The target was a bacterial carrier domain-containing protein, possibly just one domain of it.

Target sequence: MNRTTIVEQLKNYIAQDVLLGKDSGLDEMTPLLAWGLINSLEMVKLLRFIRQRFSVDISTDKLSADSFTDIASIANLILEQMPTQS

Starting minibinder: SRRRRDERVIRDLRRSMRRIVRLHAAGDRRAMRRQARRAGRTLARYGRRLGSGVDDSYPEDLVDFLESLDVEEVRAALRALLRAYASMLGIPLD

Folding the sequences together gives this model.
């Protein structure tokens, strides 16, 4: 699974299941927590989705290293921790 | 001071979250939901102050989410929430 696919799946999940269609202006560089686009419960649900979909556990410490995170950073973390498949 | 108040809130949330896990494990759904809703109201209040986009449904959304999980998933979710709030407030969890 490549980075572009991971980003697409994260954007789809956030747009559909978290924002429920209220995703005007969402792109992979949009600050999620810093701009209040998603709340802390939605972030925890996102981490659970990532664990279930990609078999990756992302520490909240990594997501909040700069206080806030975007989809691109999350996708990079997922790709780093996924079992490699060519 | 605000810093000391925030530290107390984090400490109280940690204690409340441990209680929620115990009640979930015991199968006491009514008590677990009550404690989770209380914690959710606190998280919503601080979330609004931190600009996290919470709304009036947040406490009940938290209750419903936790009730859908098994006890180990509840423990993991609550730990993640506590760490996120402590990080946003600049409070170490030790």
């Amino acid at each position: 699974m490549n980075r572009t696919t991971i980003v697409e799946q994260l954007k789809n999940y956030i747009a559909q299941d978290v924002l429920l269609g209220k995703d005007s202006g969402l792109d992979e560089m949009t600050p999620l927590l810093a701009w209040g686009l998603i709340n802390s419960l939605e972030m925890v649900k996102l981490l659970r989705f990532i664990r279930q979909r990609f078999s990756v556990d992302i520490s909240t410490d990594k997501l909040s290293a700069d206080s806030f995170t975007d989809i691109a950073s999350i996708a990079n973390l997922i790709l780093e921790q996924m079992p490699t498949q060519s | 001071s605000r810093r000391r108040r925030d530290e107390r809130v984090i400490r109280d949330l940690r204690r409340s979250m441990r209680r929620i896990v115990r009640l979930h494990a015991a199968g006491d759904r009514r008590a677990m939901r009550r404690q989770a809703r209380r914690a959710g109201r606190t998280l919503a209040r601080y979330g609004r102050r931190l600009g996290s986009g919470v709304d009036d449904s947040y406490p009940e959304d938290l209750v419903d989410f936790l009730e859908s999980l098994d006890v180990e998933e509840v423990r993991a979710a609550l730990r993640a929430l506590l760490r996120a709030y402590a990080s946003m407030l600049g409070i170490p969890l030790d």

All structures and binding changes described here were predicted by computer, not measured in the lab.

## Mutant 1: Leu62Gln

The Leu62Gln variant looked like a far worse binder than the starting design in the prediction. Leu62, in the binder's third helix, had rested against the target's Leu41, and with glutamine there the binder could not be placed reliably. A polar amide was probably a poor partner for that greasy side chain, and it may also have disturbed the binder's own packing.

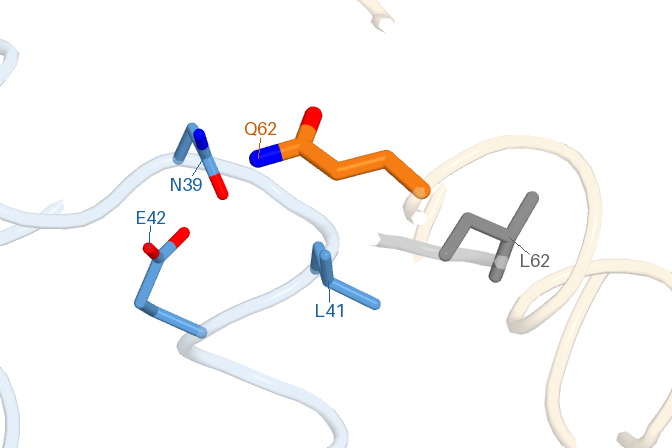
Leu62Gln near target Asn39, Leu41 and Glu42, with the old side chain in gray, the new one in orange and target residues in blue. Only one of the repeated predictions is pictured each time, with dashes for its possible hydrogen bonds; some don't hold up in repeat predictions, and the text doesn't count them.

## Mutant 2: Leu50Phe and Ser52Met

Leu50Phe and Ser52Met went in together, and predicted affinity stayed about the same. Neither leucine nor phenylalanine at loop position 50 made steady contact with the target. Ser52 had only grazed target Leu33, Gly36, Ile38 and Asn39, whereas methionine packed against target Ser40. Meanwhile, binder Leu62 lost its packing with target Leu41, so gain and loss may have cancelled. The starting design remained the current lead.

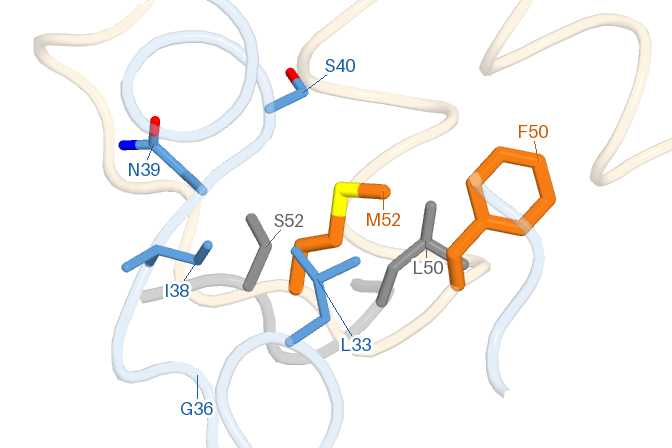
Ser52Met and Leu50Phe, shown with target Leu33, Gly36, Ile38, Asn39 and Ser40.

## Mutant 3: Glu73Asn and Arg83Glu

With Glu73Asn and Arg83Glu in the fourth helix, the binder was predicted to fall far short of the current lead. Glu73 had formed a salt bridge with target Arg48, while Arg83 had brushed target Thr60 and Asp61. No dependable complex emerged for the mutant. Asparagine removed the bridge's negative charge, and glutamate put an acid near Asp61, so either swap could have been responsible.

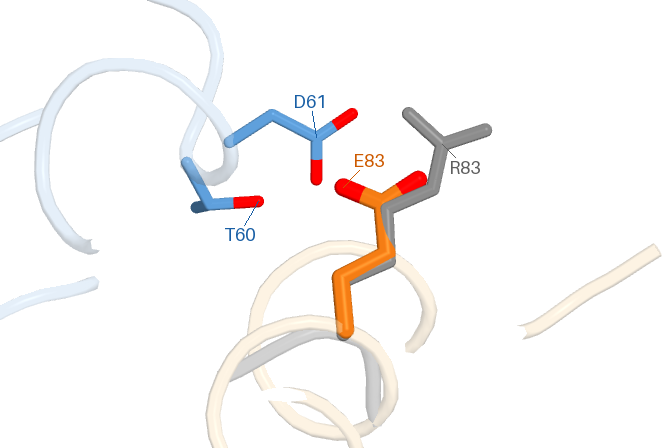
Arg83Glu beside target Thr60 and Asp61, with the mutant laid onto the earlier design's pose.

## Mutant 4: Phe65Ile

The Phe65Ile form was expected to grip the target much less tightly than the current lead. From the third helix, Phe65 had lain against target Leu41, Lys45 and Arg48, but the isoleucine version found no convincing position on the target. Both residues are hydrophobic, which pointed to shape as the problem. Isoleucine branches right next to the backbone and cannot cover a surface as the ring does.

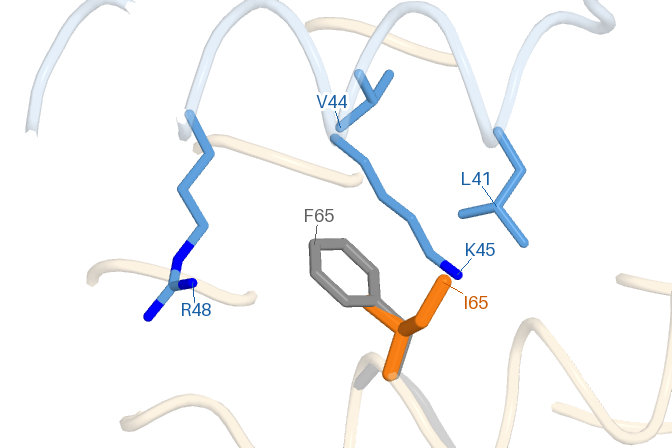
Phe65Ile overlaid on the earlier pose, with target Leu41, Val44, Lys45 and Arg48.

## Mutant 5: Tyr58His and Leu69Asp

The variant carrying Tyr58His and Leu69Asp was modelled as a far poorer binder than the current lead. Tyr58, in the third helix, had hydrogen-bonded to target Ser40 and packed against Asn39 and Leu41. Binder Leu69, in a loop, had leaned on target Arg48. The mutant's placement was too uncertain to read contacts from. Histidine may have been too short to replace tyrosine, or aspartate may have cost nonpolar packing, but the effects could not be separated.

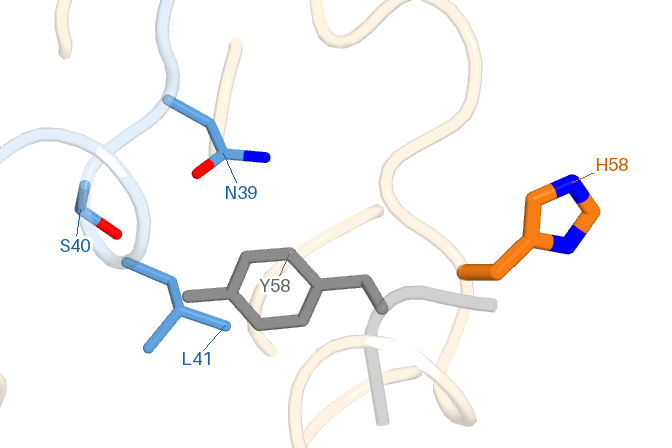
Tyr58His next to target Asn39, Ser40 and Leu41.

## Mutant 6: Ala84Ile

Next came Ala84Ile, and computed affinity improved. Alanine at this fourth-helix position had made no lasting contact with the target, while isoleucine reached target Met43. The larger hydrophobic side chain probably filled space that a methyl group had left open, with the flexible, nonpolar methionine as an accommodating partner. This mutant became the current lead.

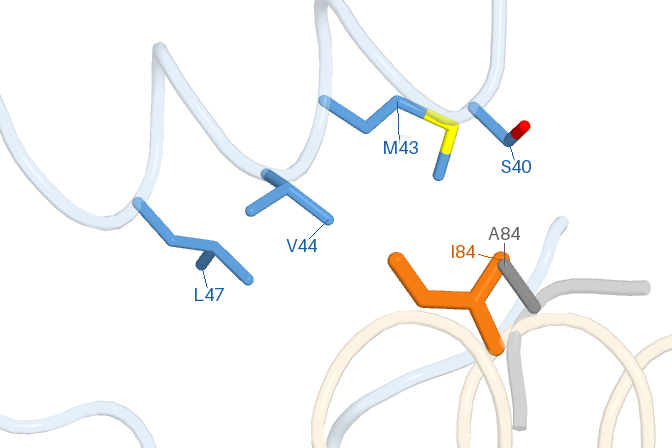
Ala84Ile with target Ser40, Met43, Val44 and Leu47.

## Mutant 7: Ser52Met

With Ser52Met alone added, the binder appeared to match the current lead in predicted binding. As before, methionine exchanged the loop serine's glancing contacts with target Leu33, Gly36, Ile38 and Asn39 for packing against Ser40. A small polar residue presumably offered methionine little hydrophobic surface to bury. The swap was not kept.

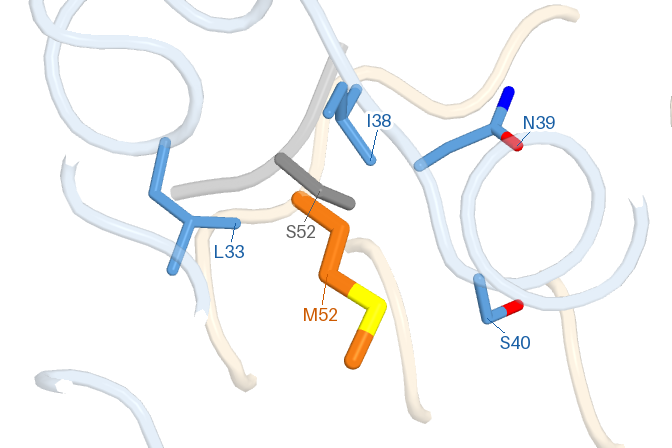
Ser52Met near target Leu33, Ile38, Asn39 and Ser40.

## Mutant 8: Phe65Leu and Ala76Arg

The form with Phe65Leu and Ala76Arg was predicted to hold the target more tightly than the current lead. Leu65 kept the ring's contacts with target Leu41 and Val44 but gave up Lys45 and Arg48. In the fourth helix, where Ala76 had had no regular partner, arginine formed a salt bridge with target Asp57 and packed against target Arg51 despite their like charges.

Elsewhere, binder Glu73 gained a salt bridge with target Arg51, and binder Leu69 and Ser87 picked up packing with target Arg48 and Ala65, respectively. Leucine branches farther from the backbone than isoleucine, which may have made it a better fit at 65, although neither swap could be credited alone. Both were carried forward.

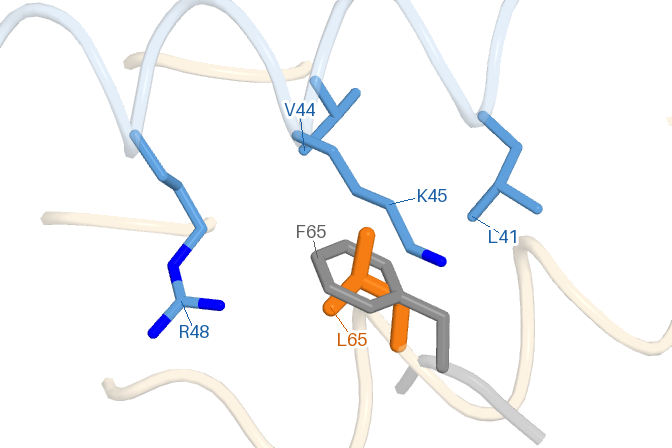
Phe65Leu facing target Leu41, Val44, Lys45 and Arg48.

## Mutant 9: Leu69Tyr and Arg76Asp

The Leu69Tyr and Arg76Asp variant came out of the modelling as a worse binder than the current lead. Tyrosine lay against target Arg48 just as leucine had. Asp76, however, lost the arginine's bridge to target Asp57 and its packing with Arg51, and found nothing steady in return. That made the charge reversal the likelier cause, though it was not tested alone.

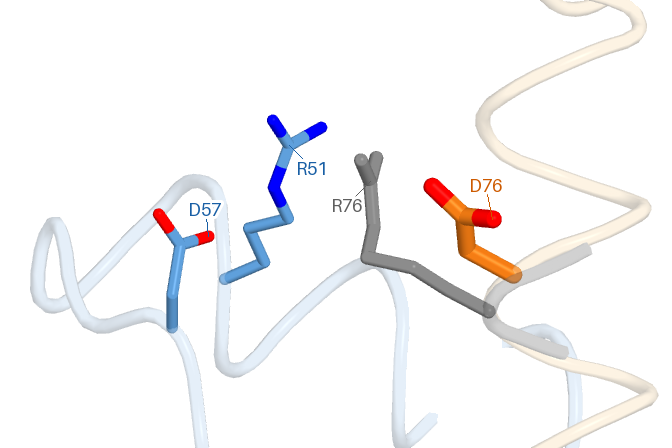
Arg76Asp with target Arg51 and Asp57.

## Mutant 10: Leu62Gln

Leu62Gln was tried again, now on the current lead, and predicted affinity dropped sharply. Here Leu62 had only skimmed target Ser40, Leu41 and Val44, yet glutamine again left the binder without a credible docking position. Such light contacts did not explain so large a loss. The leucine may have helped hold the binder's helices in their binding arrangement.

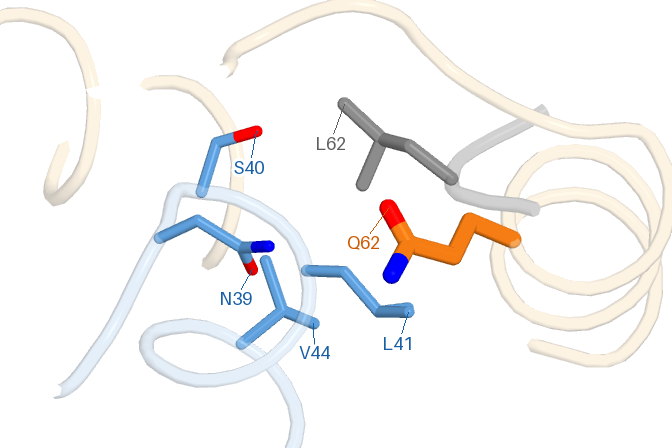
Leu62Gln superimposed on the earlier pose, with target Asn39, Ser40, Leu41 and Val44.

## Mutant 11: Ser16Ala

With Ser16Ala in place, the binder was computed to bind about as well as the current lead. Neither side chain at this first-helix position engaged the target consistently, which fitted the neutral result. Binder Tyr85 lost its packing against target Ser40 at no evident cost. Serine was retained.

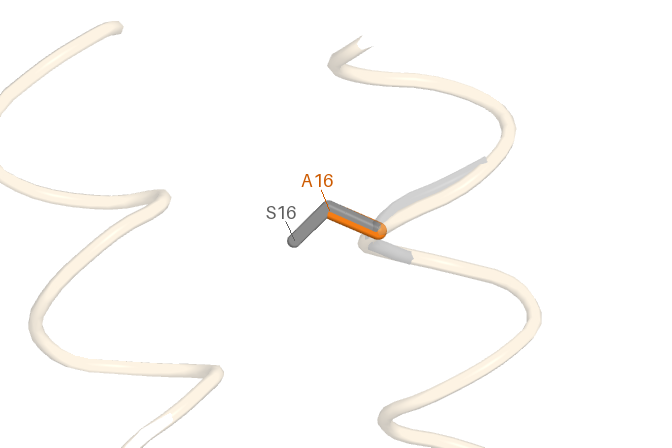
Ser16Ala, with no target residue close enough to be drawn.

## Mutant 12: Leu65Asp

The Leu65Asp form had a far weaker predicted grip than the current lead. Leu65 had covered target Leu41 and Val44, and with aspartate there the complex could no longer be modelled with confidence. Burying a carboxylate against hydrocarbon strips away its water without supplying polar partners, which probably made it unsuitable for this patch.

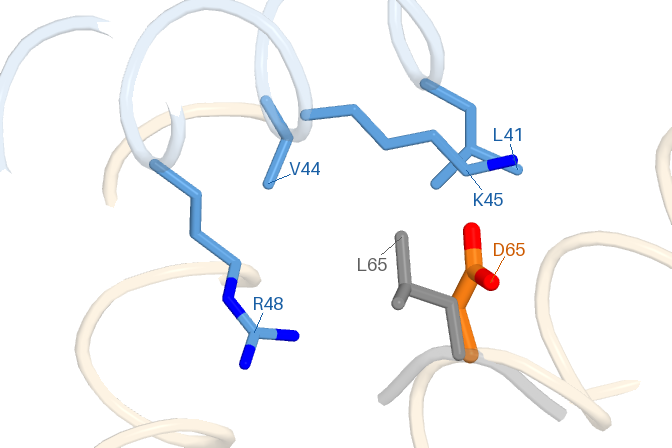
Leu65Asp near target Leu41, Val44, Lys45 and Arg48.

## Mutant 13: Asp61Met and Ala80Gln

The variant with Asp61Met and Ala80Gln looked neither better nor worse than the current lead in predicted binding. Both swaps firmed up marginal contacts: Met61, in the third helix, settled on target Leu41, and Gln80, in the fourth, on target Leu47 and Leu63. However, binder Arg79, Ile84 and Ser87 lost their packing with target Thr60, Phe68 and Ala65, respectively. The longer side chains seemed merely to redistribute contact, and neither was kept.

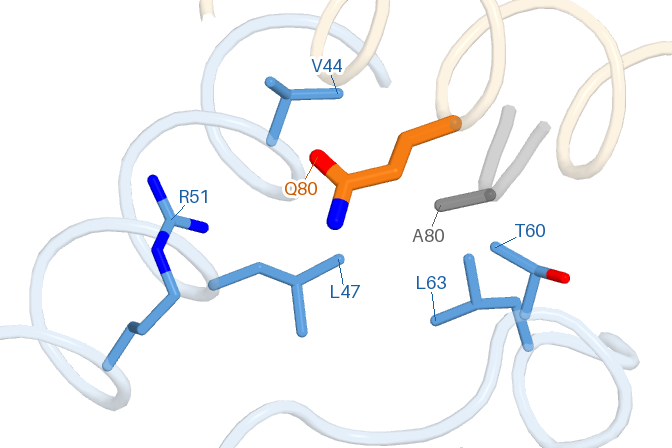
Ala80Gln among target Val44, Leu47, Arg51, Thr60 and Leu63.

## Mutant 14: Leu81Tyr and Ser87Thr

Leu81Tyr was paired with Ser87Thr, both in the fourth helix, and modelled affinity fell far below that of the current lead. Leu81 had nestled against target Ser40, Met43 and Val44. Ser87 had sat against target Ser64 and Ala65, hydrogen-bonding to the latter's backbone. The mutant gave no trustworthy bound structure. Tyrosine may have overfilled the leucine's space, or threonine's extra methyl may have crowded the target backbone.

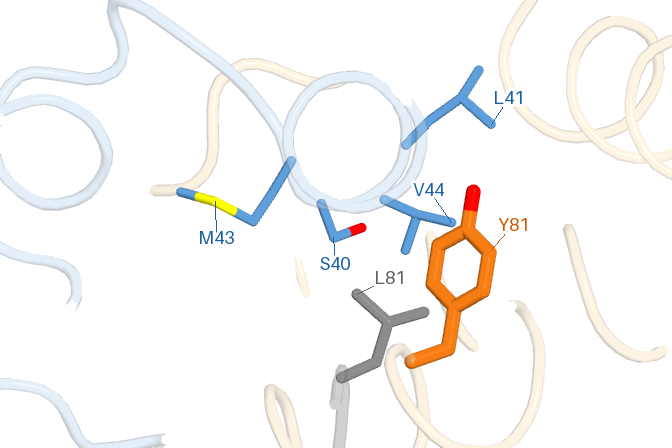
Leu81Tyr with target Ser40, Leu41, Met43 and Val44.

## Mutant 15: Leu43Met and Arg76Glu

With Leu43Met and Arg76Glu in place, the binder was expected to underperform the current lead. The new second-helix methionine packed against target Ser40, which leucine had hardly reached. Glu76 formed a salt bridge with target Arg51, but the link to target Asp57 disappeared, as did binder Glu73's bridge to Arg51. Binder Arg83 gained a bridge to target Asp61, while binder Tyr85 lost packing with Ser40.

Both mutants with an acid at 76 thus lost ground, suggesting that pairing with Asp57 mattered more than relieving repulsion from Arg51. Each carried a second swap, so that reading stayed tentative.

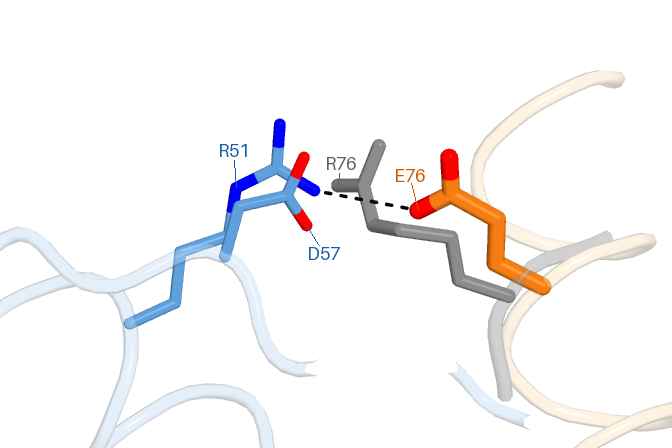
Arg76Glu beside target Arg51 and Asp57.

## Mutant 16: Val54Leu

The Val54Leu form was computed to grip the target more tightly than the current lead. Valine at this loop position had made only faint contact with target Gly36, whereas leucine packed against target Asn39, probably thanks to its longer reach. Binder Ile84 also took over packing with target Ala65 from binder Ser87, and binder Leu69 came off target Arg48, so a small shift of the interface may have contributed. This mutant became the current lead.

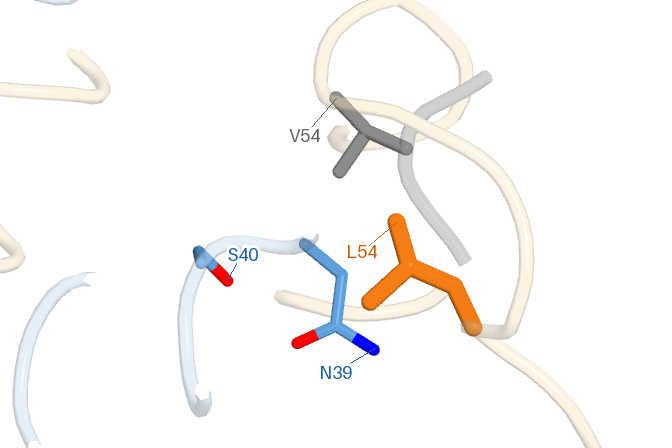
Val54Leu near target Asn39 and Ser40, with the old binder laid onto the new pose.

## Mutant 17: Asp61Trp

The Asp61Trp variant was predicted to be a much worse binder than the current lead. Asp61 had scarcely met target Leu41, and the tryptophan version could not be docked convincingly. Methionine had been tolerated here alongside Ala80Gln, so the bulk and rigidity of the indole ring seemed a likelier problem than the loss of charge.

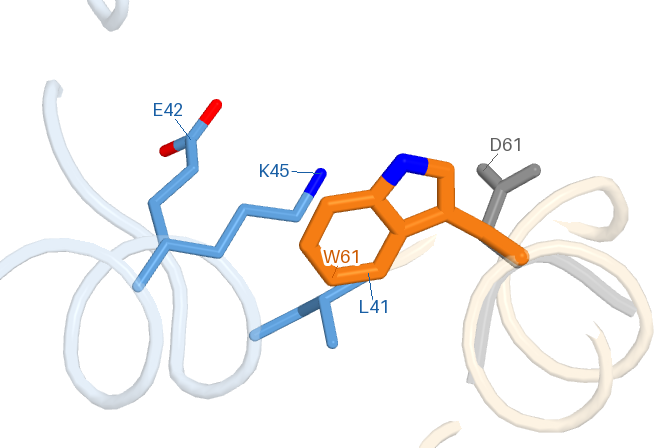
Asp61Trp laid onto the earlier pose, with target Leu41, Glu42 and Lys45.

## Mutant 18: Glu73Arg

When Glu73Arg was introduced into the current lead, expected affinity worsened greatly. Glu73 had formed salt bridges with target Arg48 and Arg51, and the mutant had no well-defined binding mode. Arginine would both remove those attractions and bring a positive charge up to an already positive patch. The result agreed with the earlier loss when Glu73Asn accompanied Arg83Glu.

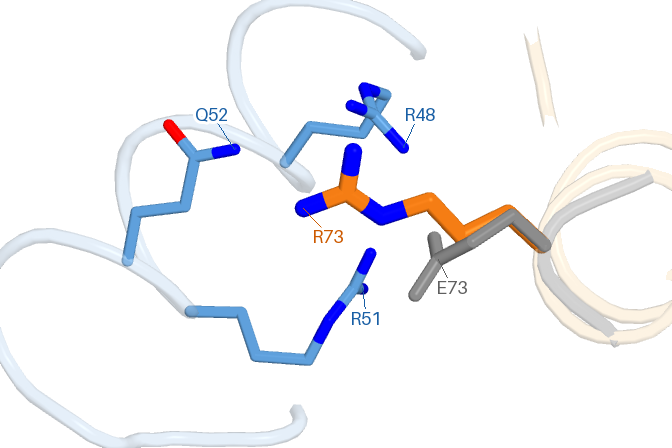
Glu73Arg overlaid on the earlier pose, with target Arg48, Arg51 and Gln52.

## Mutant 19: Ser87Gln

With Ser87Gln in place, the binder trailed the current lead by a wide margin in predicted binding. Serine had packed against target Ser64 and hydrogen-bonded to the backbone of Ala65. Glutamine bonded to the backbone of target Ser64 instead and packed against Leu63 and Ser64, while binder Ile84 lost its hold on target Ala65 and Phe68. The longer side chain may have propped this end of the helix away from the hydrophobic surface.

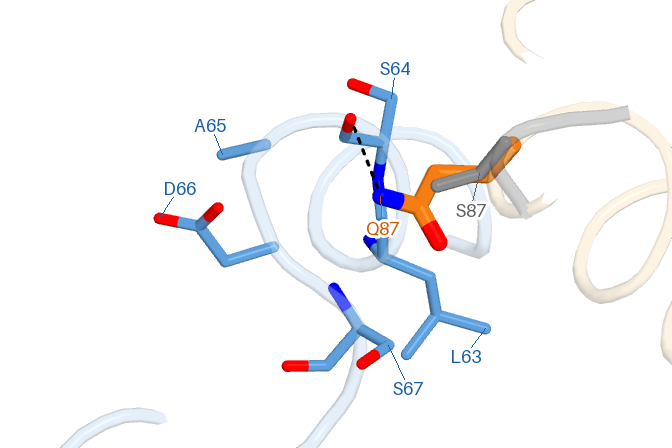
Ser87Gln alongside target Leu63, Ser64, Ala65, Asp66 and Ser67.

## The best design

The best design overall was mutant 16, which carried Val54Leu, Phe65Leu, Ala76Arg and Ala84Ile. It was predicted to bind far better than the starting design, and its interface was modelled with confidence.

Final sequence: SRRRRDERVIRDLRRSMRRIVRLHAAGDRRAMRRQARRAGRTLARYGRRLGSGLDDSYPEDLVDLLESLDVEEVRRALRALLRIYASMLGIPLD

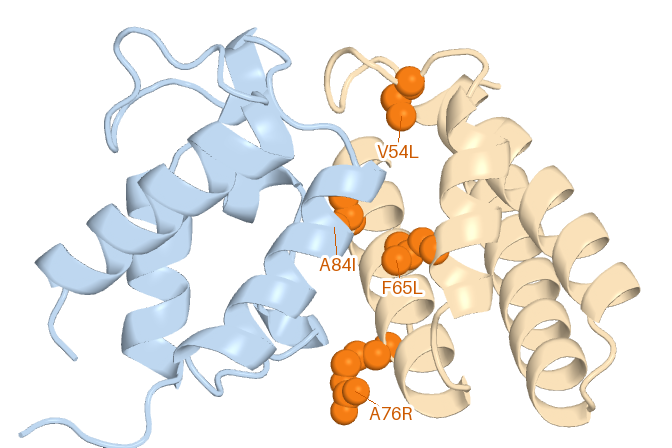
The whole final complex, with the target in pale blue, the binder in pale orange and side chains that differ from the start as orange spheres.

## What this target wanted from a binder

The predictions favored medium-sized hydrophobic side chains at the heart of the interface. Binder Leu65 covered target Leu41, binder Leu81 met target Ser40 and Val44, and binder Ile84 lay against target Met43, Leu63, Ala65 and Phe68. Leucine was also preferred at binder position 54, against target Asn39, and at 62, where its role may have been structural.

Around that core, they favored well-matched polar groups. Binder Tyr58 and Tyr85 hydrogen-bonded to target Ser40, and a small serine at binder position 87 reached the backbone of target Ala65. The preferred charges were an acid at binder position 73, facing target Arg48 and Arg51, and, less certainly, arginine at 76, facing target Asp57.

The swaps to avoid, according to the predictions, were glutamine at binder position 62, aspartate or isoleucine at 65, a positive charge at 73, and oversized residues such as tryptophan at 61 or glutamine at 87. Histidine at 58, acids at 76 and tyrosine at 81 were also suspect, though seen only in double mutants. Extra contact from positions 52, 61 and 80 brought no predicted gain, so added bulk seemed worthwhile only where it suited the surface opposite and left the main contacts intact.